Student: The target is an integrase SAM-like N-terminal domain-containing protein: MDAKIVLDEAQPGLADRMTKVCQKNALCERTFHTYEQWIAQYLTFNGLSNPFSLNEKNVKEFLRHVTRRLSPSRARLNQARQALEFFYSQVLKRPLEESAYALPSSK

The starting nanobody, numbered sequentially along its chain, is: EVQLVESGGGLVQAGGSLRLSCVASGIDISNHPLAWYRQPPGNERDWVATIYQESAYYADSVKGRFTVSRDNAKNTLYLQMNSLEPEDTATYYCWDFYVDIWGQGTLVTVSS

Computed backbone of the complex, before any changes:
């Protein structure tokens, strides 16, 4: 499913809001596309729940899922964290506690 | 022209109450995610509360003391602030998810 369709299903106008906020923050198109894909996966993982109802617990569970399921490189996992930090702080303007974004430590 | 105008701030003693209003013009906010923020003197703007549909969410520092609500007929967002503390001293701003502008805010000063 197109990431923009996922975003708008979860919250009407979210895709447009993300585009405008990314432009306002001078993010390059590659970074924006990466963030958009991560947020779409996050919302899908949470059953397309409205993002205003999702909190620190939801972020923590998603990052744990990404780590266990996808076994991503450290750089890829850090992109997911950055996308979520940007999403809550800049797009929703509802910042979460830093502990929500704690990455699982490598063994 | 889209405007969000905050009002209702003032000087109040600790333990007191205030009700802030945010009147929107040029946009219908009836089904919008809406929020309140505050900027303490010399500090960053902090999230206070969000209202989305029938649900309200609060920062831990204000939970149980503040209530966010809206009156769609008046196109107005409210913040009821009870049991005010000196730490609540700040300029308060409202925000609409679809509008990315800030008004002048309304100053709340809580004296001990």
């Amino acid at each position: 499913m197109d990431a923009k369709i996922v975003l708008d299903e979860a919250q009407p106008g979210l895709a447009d809001r993300m585009t405008k906020v990314c432009q306002k923050n001078a993010l390059c198109e590659r970074t924006f596309h990466t963030y958009e894909q991560w947020i779409a996966q996050y919302l899908t993982f949470n059953g397309l729940s409205n993002p205003f109802s999702l909190n620190e617990k939801n972020v923590k569970e998603f990052l744990r899922h990404v780590t266990r399921r996808l076994s991503p490189s450290r750089a890829r996992l850090n992109q997911a964290r950055q996308a979520l930090e940007f999403f809550y702080s800049q797009v929703l303007k509802r910042p979460l506690e830093e502990s929500a974004y704690a990455l699982p430590s490598s063994k | 022209e889209v405007q969000l105008v905050e009002s209702g701030g003032g000087l109040v003693q600790a333990g007191g109450s205030l009700r802030l209003s945010c009147v929107a013009s040029g946009i219908d906010i009836s089904n919008h995610p809406l929020a309140w923020y505050r900027q303490p003197p010399g500090n960053e703007r902090d999230w206070v509360a969000t209202i989305y549909q029938e649900s309200a969410y609060y920062a831990d520092s204000v939970k149980g003391r503040f209530t966010v609500s809206r009156d769609n007929a008046k196109n107005t967002l409210y913040l009821q602030m009870n049991s005010l503390e000196p730490e609540d001293t700040a300029t308060y701003y409202c925000w609409d998810f679809y509008v990315d502008i800030w008004g002048q805010g309304t100053l709340v000063t809580v004296s001990s």

Tutor: Every structure and outcome here comes from computational prediction rather than measurement.

Student: How does p.Tyr57His + p.Phe97Leu + p.Asp100Glu fare against the starting design?

Tutor: It is predicted to fare worse. His57 trades target Phe52 and Ser53 for Asn50, and Leu97 loses the aromatic ring's contact with target Leu14. Glu100 keeps the salt bridges to target Arg17 and Lys24. The whole binder also shifts, so no single mutation takes the blame.

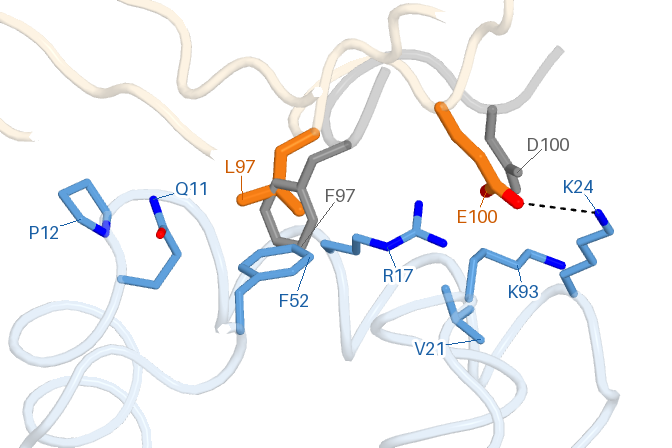
p.Phe97Leu + p.Asp100Glu near target Arg17, Lys24 and Phe52, with old side chains gray, new ones orange and target residues blue. These views use one predicted model apiece and draw its polar contacts as dashes; the text counts only contacts that most of the models share.

Student: Up, down or flat: how does p.Trp95Tyr + p.Asp100Trp affect binding?

Tutor: Far down, by prediction, with no reliable placement on the target. Trp95 lies against target Arg17 and Lys93 in the running best, and Asp100 pairs with Arg17 and Lys24. Either shrinking the ring or replacing the acid with a bulky aromatic could be responsible.

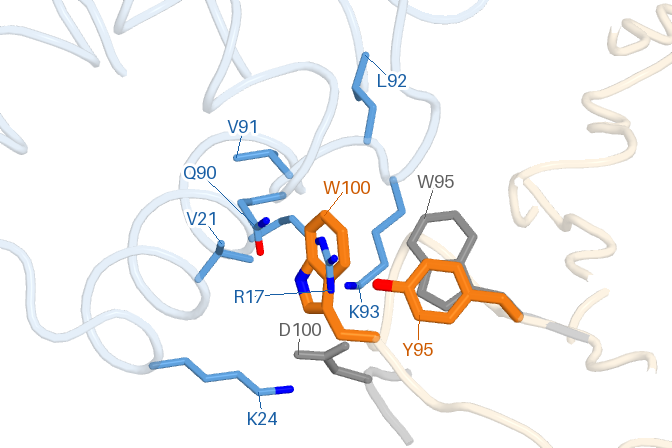
p.Trp95Tyr + p.Asp100Trp overlaid on the earlier pose, near target Arg17, Lys24 and Lys93.

Student: Does p.Pro33Ile + p.Thr50Lys make the binder less effective?

Tutor: Yes, less effective in the model. Ile33 leaves target Phe52 for Gln11, while Lys50 stays on Phe52 and adds hydrogen bonds to target Gln11 and Asn50. However, binder Tyr52 loses its hold on Asn50 and Phe52, perhaps displaced by the long lysine.

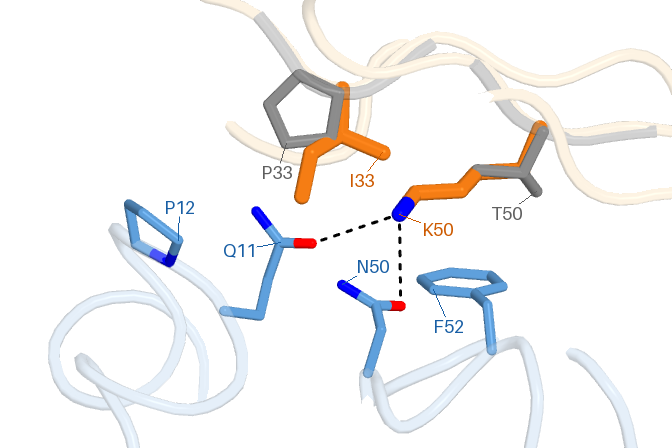
p.Pro33Ile + p.Thr50Lys near target Gln11, Asn50 and Phe52, with the old binder overlaid on the new pose.

Student: Does p.Tyr52Asn + p.Trp95Tyr + p.Tyr98Thr show enhanced affinity over the running best?

Tutor: No, predicted affinity is diminished. Asn52 gives up target Asn50 and Phe52 for a hydrogen bond to Gln11. Thr98 loses the bonds to target Gln11 and Pro12 and only grazes Lys20. Tyr95 gains a hydrogen bond to target Arg17, apparently too little to compensate.

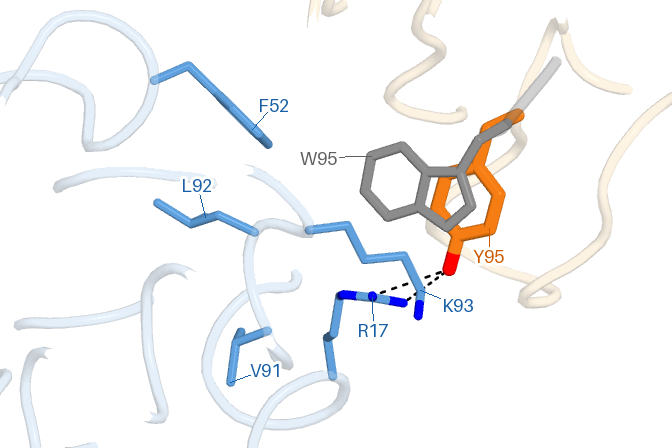
p.Trp95Tyr near target Arg17, Leu92 and Lys93.

Student: If p.Phe97Ile + p.Asp100Leu were built, would it beat the running best?

Tutor: Probably not; it is expected to fall far short, and no dependable complex emerges. The Phe97 ring nestles among target Gln11, Leu14, Arg17 and Phe52. Branched isoleucine may fill that space poorly, and leucine cannot reproduce the salt bridges of Asp100.

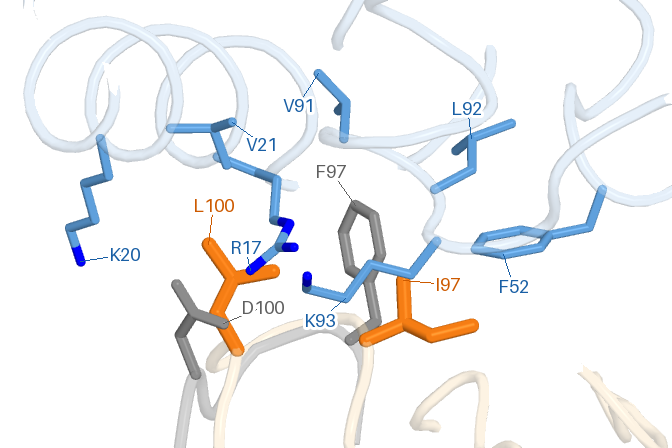
p.Phe97Ile + p.Asp100Leu overlaid on the earlier pose, near target Arg17, Phe52 and Leu92.

Student: How does p.Tyr52His fare?

Tutor: Better, by prediction, and it becomes the running best. Like tyrosine, this CDR2 histidine rests on target Phe52 and hydrogen-bonds to Asn50, but it also bonds to Gln11. A compact ring with two nitrogens may suit a spot flanked by two amides.

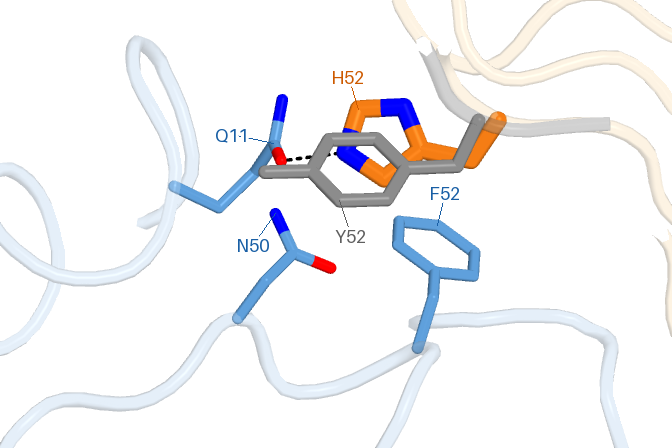
p.Tyr52His near target Gln11, Asn50 and Phe52.

Student: Is binding up, down or flat with p.Tyr98Gln?

Tutor: Sharply down in the model. Gln98 keeps the hydrogen bonds to target Gln11 and the Pro12 backbone but lacks the ring that covers Pro12. Binder His52 loses target Gln11 and Phe52, and binder Trp47 loses target Pro95. These wider losses may outweigh new bonds from the binder backbone to target Arg17.

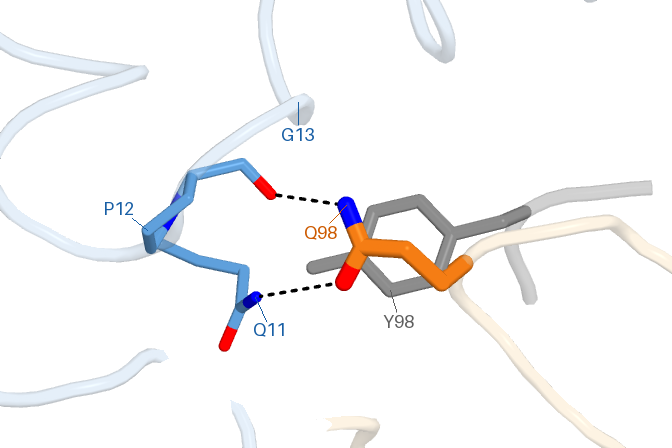
p.Tyr98Gln near target Gln11, Pro12 and Gly13.

Student: Does p.Pro33Phe + p.His52Asp + p.Asp100His render the binder less effective?

Tutor: Yes, it is predicted to be far less effective, with no trustworthy bound structure. Pro33 and His52 both touch target Phe52 in the running best, while Asp100 pairs with target Arg17 and Lys24. The variant plausibly disturbs both the aromatic and the charged patch.

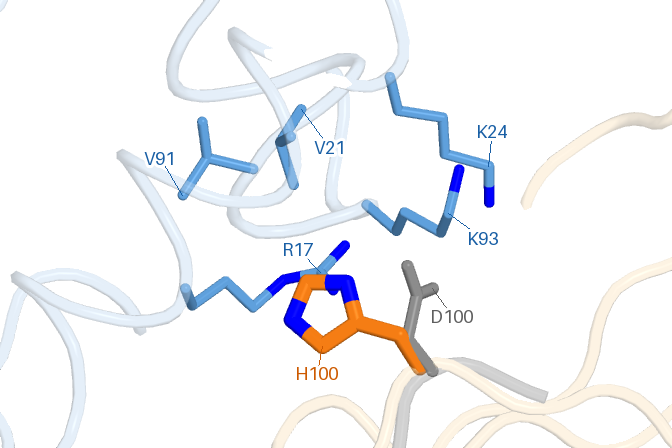
p.Asp100His overlaid on the earlier pose, near target Arg17 and Lys24.

Student: Does p.Tyr57Asn + p.Tyr98Gln enhance affinity?

Tutor: Yes, computed affinity is enhanced, and both mutations join His52 in the running best. Tyr57 simply leans on target Phe52, Ser53 and Arg94, whereas Asn57 hydrogen-bonds to Arg94 and the Phe52 backbone. Gln98 keeps the bonds to target Gln11 and Pro12. Since p.Tyr98Gln alone does badly, Asn57 makes the difference, perhaps because its short amide anchors CDR2 more precisely.

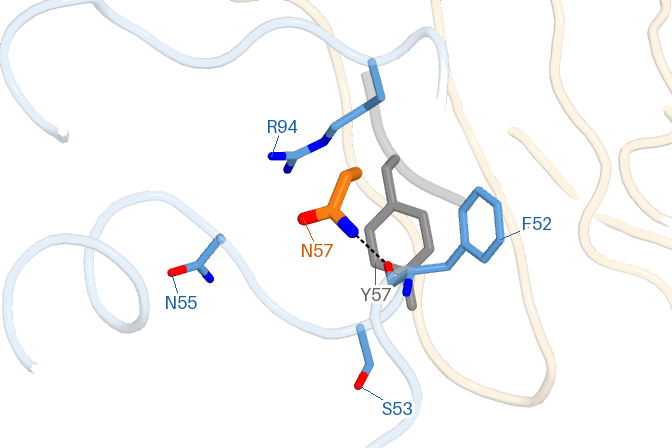
p.Tyr57Asn near target Phe52, Ser53 and Arg94.

Student: Would p.Ser55Val, if built, beat the running best?

Tutor: Probably not; they are predicted to be about even, so Ser55 stays. Both side chains touch target Ser53, which suggests that this contact does not need the binder's hydroxyl.

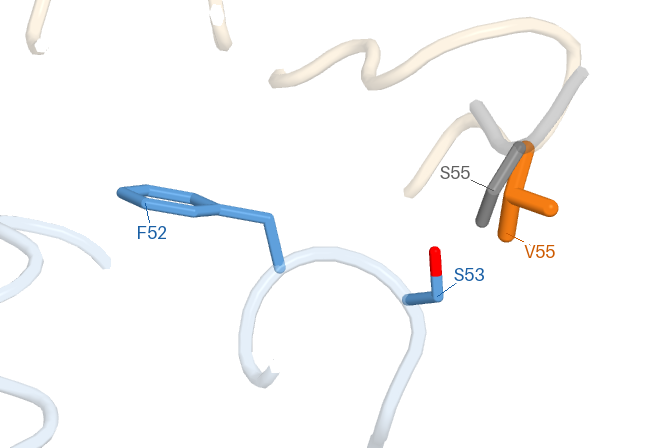
p.Ser55Val near target Phe52 and Ser53.

Student: How does p.Asp100Ser compare with the running best?

Tutor: It fares far worse in the prediction, which cannot place it reliably. Asp100 now touches target Arg17 without a salt bridge, so its contacts hardly explain so large a drop. Its negative charge may still matter beside this basic patch.

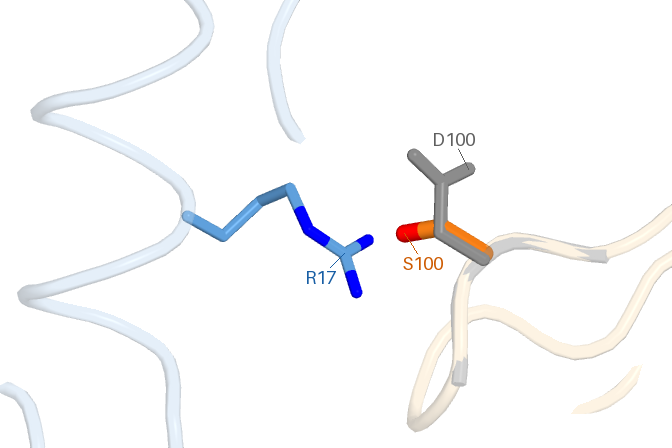
p.Asp100Ser overlaid on the earlier pose, near target Arg17.

Student: Up, down or flat for p.His52Tyr + p.Trp95Tyr + p.Phe97Trp?

Tutor: Predicted binding goes up, and all three mutations enter the running best. Trp97 keeps the phenylalanine's contacts, adds target Leu14 and Leu92, and hydrogen-bonds to the Val91 backbone. Tyr95 leaves target Leu92, stays on Lys93 and bonds to Arg17, while Tyr52 holds target Asn50 and Phe52 as histidine does. The larger indole may fill the hollow better, but its share is not isolated.

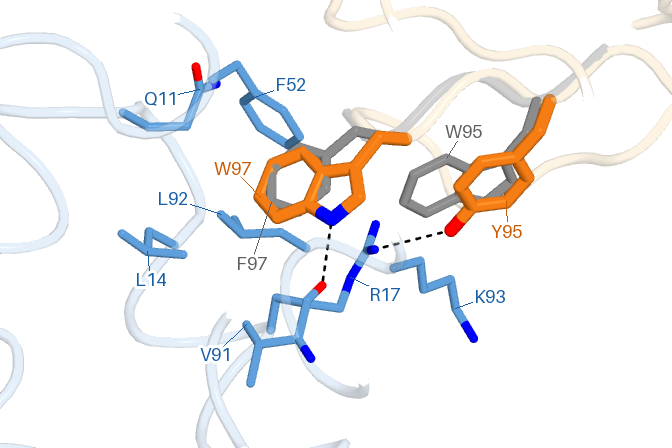
p.Trp95Tyr + p.Phe97Trp near target Leu14, Arg17, Val91 and Leu92.

Student: Does p.Tyr52Arg + p.Gln98Arg + p.Val99Pro make the binder less effective?

Tutor: Yes, far less by prediction, and its position becomes uncertain. The arginines replace hydrogen-bond partners of target Asn50, Gln11 and Pro12, bringing positive charge toward an already basic surface. Val99 only brushes target Arg17, but proline could distort CDR3.

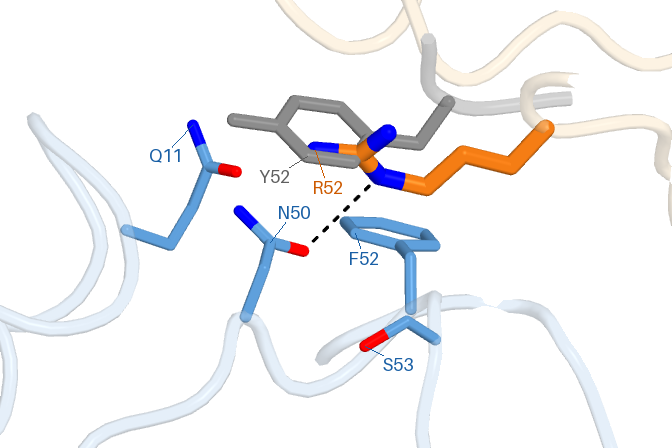
p.Tyr52Arg near target Gln11, Asn50 and Phe52.

Student: Is affinity enhanced with p.Tyr95Gln + p.Trp97Tyr + p.Val99Tyr?

Tutor: No, modelled affinity is greatly diminished. Gln95 loses target Arg17 and Lys93, and Tyr99 finds no lasting partner. Tyr97 keeps most of the tryptophan's contacts but misses target Leu14. Hydrogen bonds to target Asn50 and Pro12 also disappear, suggesting a generally looser fit.

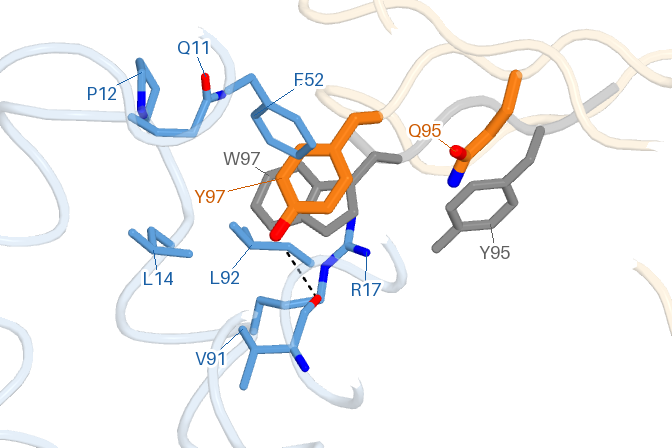
p.Tyr95Gln + p.Trp97Tyr near target Leu14, Arg17 and Phe52.

Student: Assuming p.Asn57Tyr + p.Trp97Phe + p.Gln98Tyr were built, would it beat the running best?

Tutor: Probably not; it is predicted to fall far short, without a credible docking. It removes the side chains that bond to target Arg94 and the Phe52 and Val91 backbones. What remains is the starting sequence with only p.Trp95Tyr, so Tyr95 seems to depend on its company, possibly the larger Trp97.

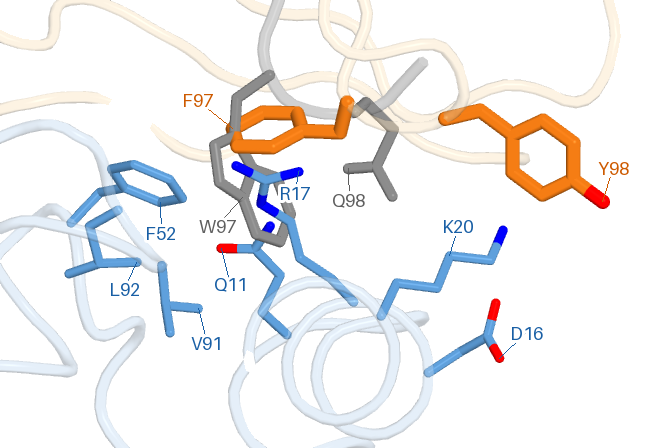
p.Trp97Phe + p.Gln98Tyr near target Gln11, Arg17 and Phe52.

Student: Briefly, how does p.Ser55Leu + p.Gln98Phe fare?

Tutor: About equally in the model, so neither is kept. Leu55 still touches target Ser53. Phe98 trades hydrogen bonds to target Gln11 and Pro12 for packing against Pro12 and a backbone bond to Arg17. Binder Lys63 gains a salt bridge to target Glu97, while Asn57 loses its bond to target Phe52, so the changes may cancel.

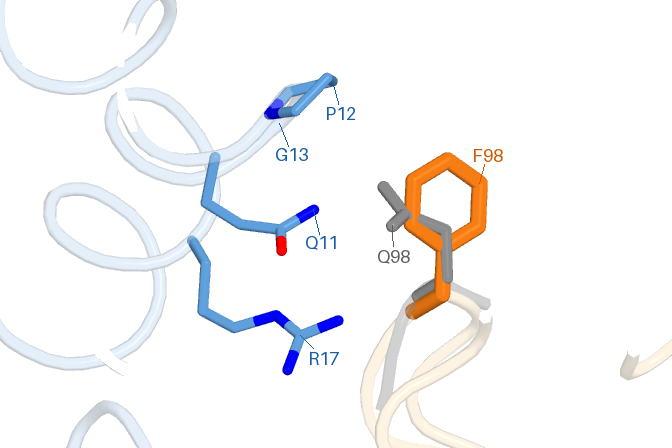
p.Gln98Phe near target Gln11, Pro12 and Arg17.

Student: Does p.Thr50Met + p.Asn57Trp + p.Trp97Ser send binding up, down or leave it flat?

Tutor: Steeply down, by prediction, with no convincing complex. Serine cannot fill the space Trp97 occupies between target Leu14, Phe52 and Leu92. The bulkier Met50 and Trp57 may also crowd target Phe52, which their smaller predecessors contact.

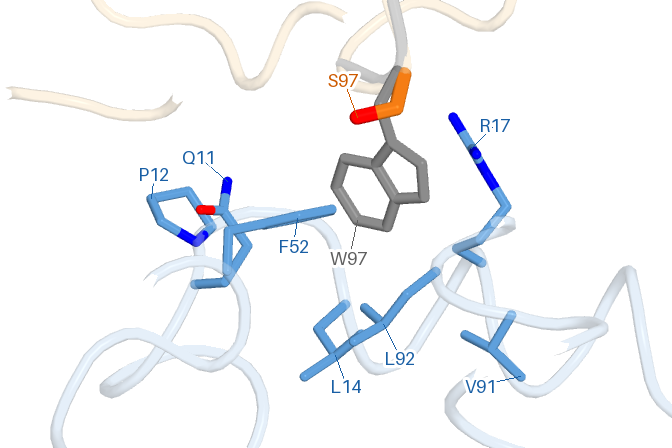
p.Trp97Ser overlaid on the earlier pose, near target Leu14, Phe52 and Leu92.

Student: Does p.Trp97Tyr + p.Asp100Gln leave the binder less effective?

Tutor: Yes, it is expected to be much less effective, and its placement is unresolved. Both original residues lie against target Arg17. The smaller ring, the lost charge or both could be the cause.

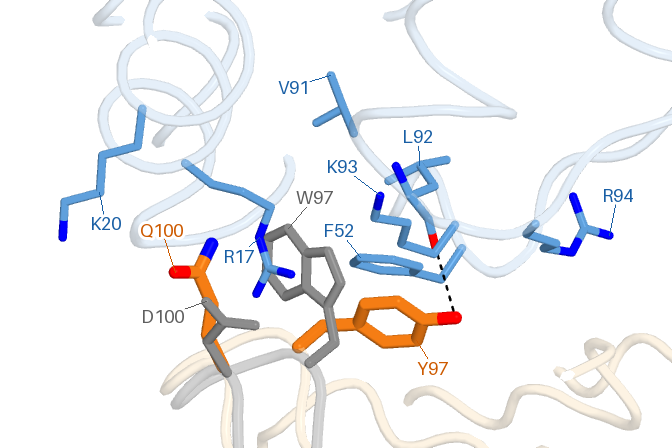
p.Trp97Tyr + p.Asp100Gln near target Arg17, Phe52 and Leu92.

Student: Does p.Ser55Leu alone show enhanced affinity?

Tutor: No, predicted affinity is comparable, and Ser55 stays. Leucine keeps the contact with target Ser53. Again binder Lys63 pairs with target Glu97 and Asn57 loses its bond to target Phe52, so those shifts do not require Phe98.

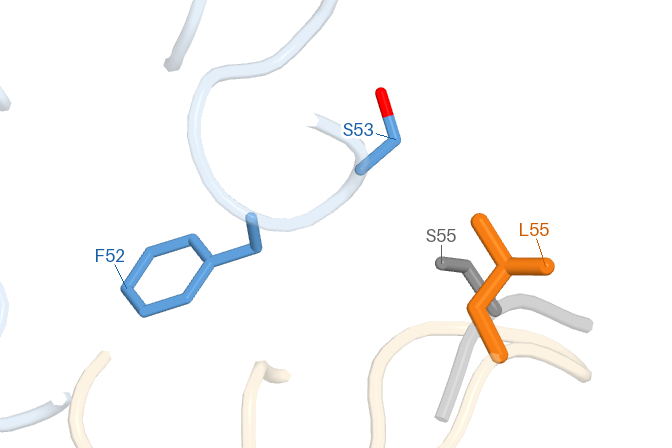
p.Ser55Leu near target Phe52 and Ser53.

Student: Which design is best overall?

Tutor: The one carrying p.Tyr57Asn + p.Trp95Tyr + p.Phe97Trp + p.Tyr98Gln, with position 52 back to tyrosine. It is predicted to bind far better than the start, with a confidently modelled interface. Its sequence is: EVQLVESGGGLVQAGGSLRLSCVASGIDISNHPLAWYRQPPGNERDWVATIYQESANYADSVKGRFTVSRDNAKNTLYLQMNSLEPEDTATYYCYDWQVDIWGQGTLVTVSS

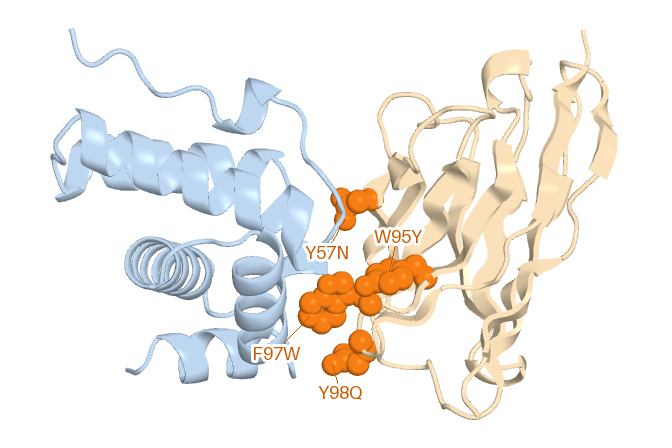
The final complex, with the target pale blue, the binder pale orange and side chains that differ from the start as orange spheres.

Student: What does this target want from a binder?

Tutor: The predictions favor a large aromatic at binder position 97, with tryptophan reaching target Leu14, Arg17, Phe52 and Leu92 and bonding to the Val91 backbone. Beside target Arg17, they favor aspartate at 100 and an aromatic at 95, where tyrosine does well in the design carrying Trp97.

In CDR2, they favor asparagine at 57, bonding to target Arg94 and the Phe52 backbone, and a hydrogen-bonding ring, tyrosine or histidine, at 52. Binder Pro33 and Thr50 complete the packing around target Phe52. Framework Tyr37 and Trp47 meet the target from Lys93 to Pro95, though neither is varied.

Position 55 accepts serine, valine or leucine, and 98 accepts glutamine or phenylalanine alongside Asn57. The predictions argue against removing the acid at 100 or introducing Gln98 while Tyr57 remains. They also disfavor small or aliphatic residues at 97 and added positive charge at 50, 52 or 98, although that evidence comes only from combined mutations.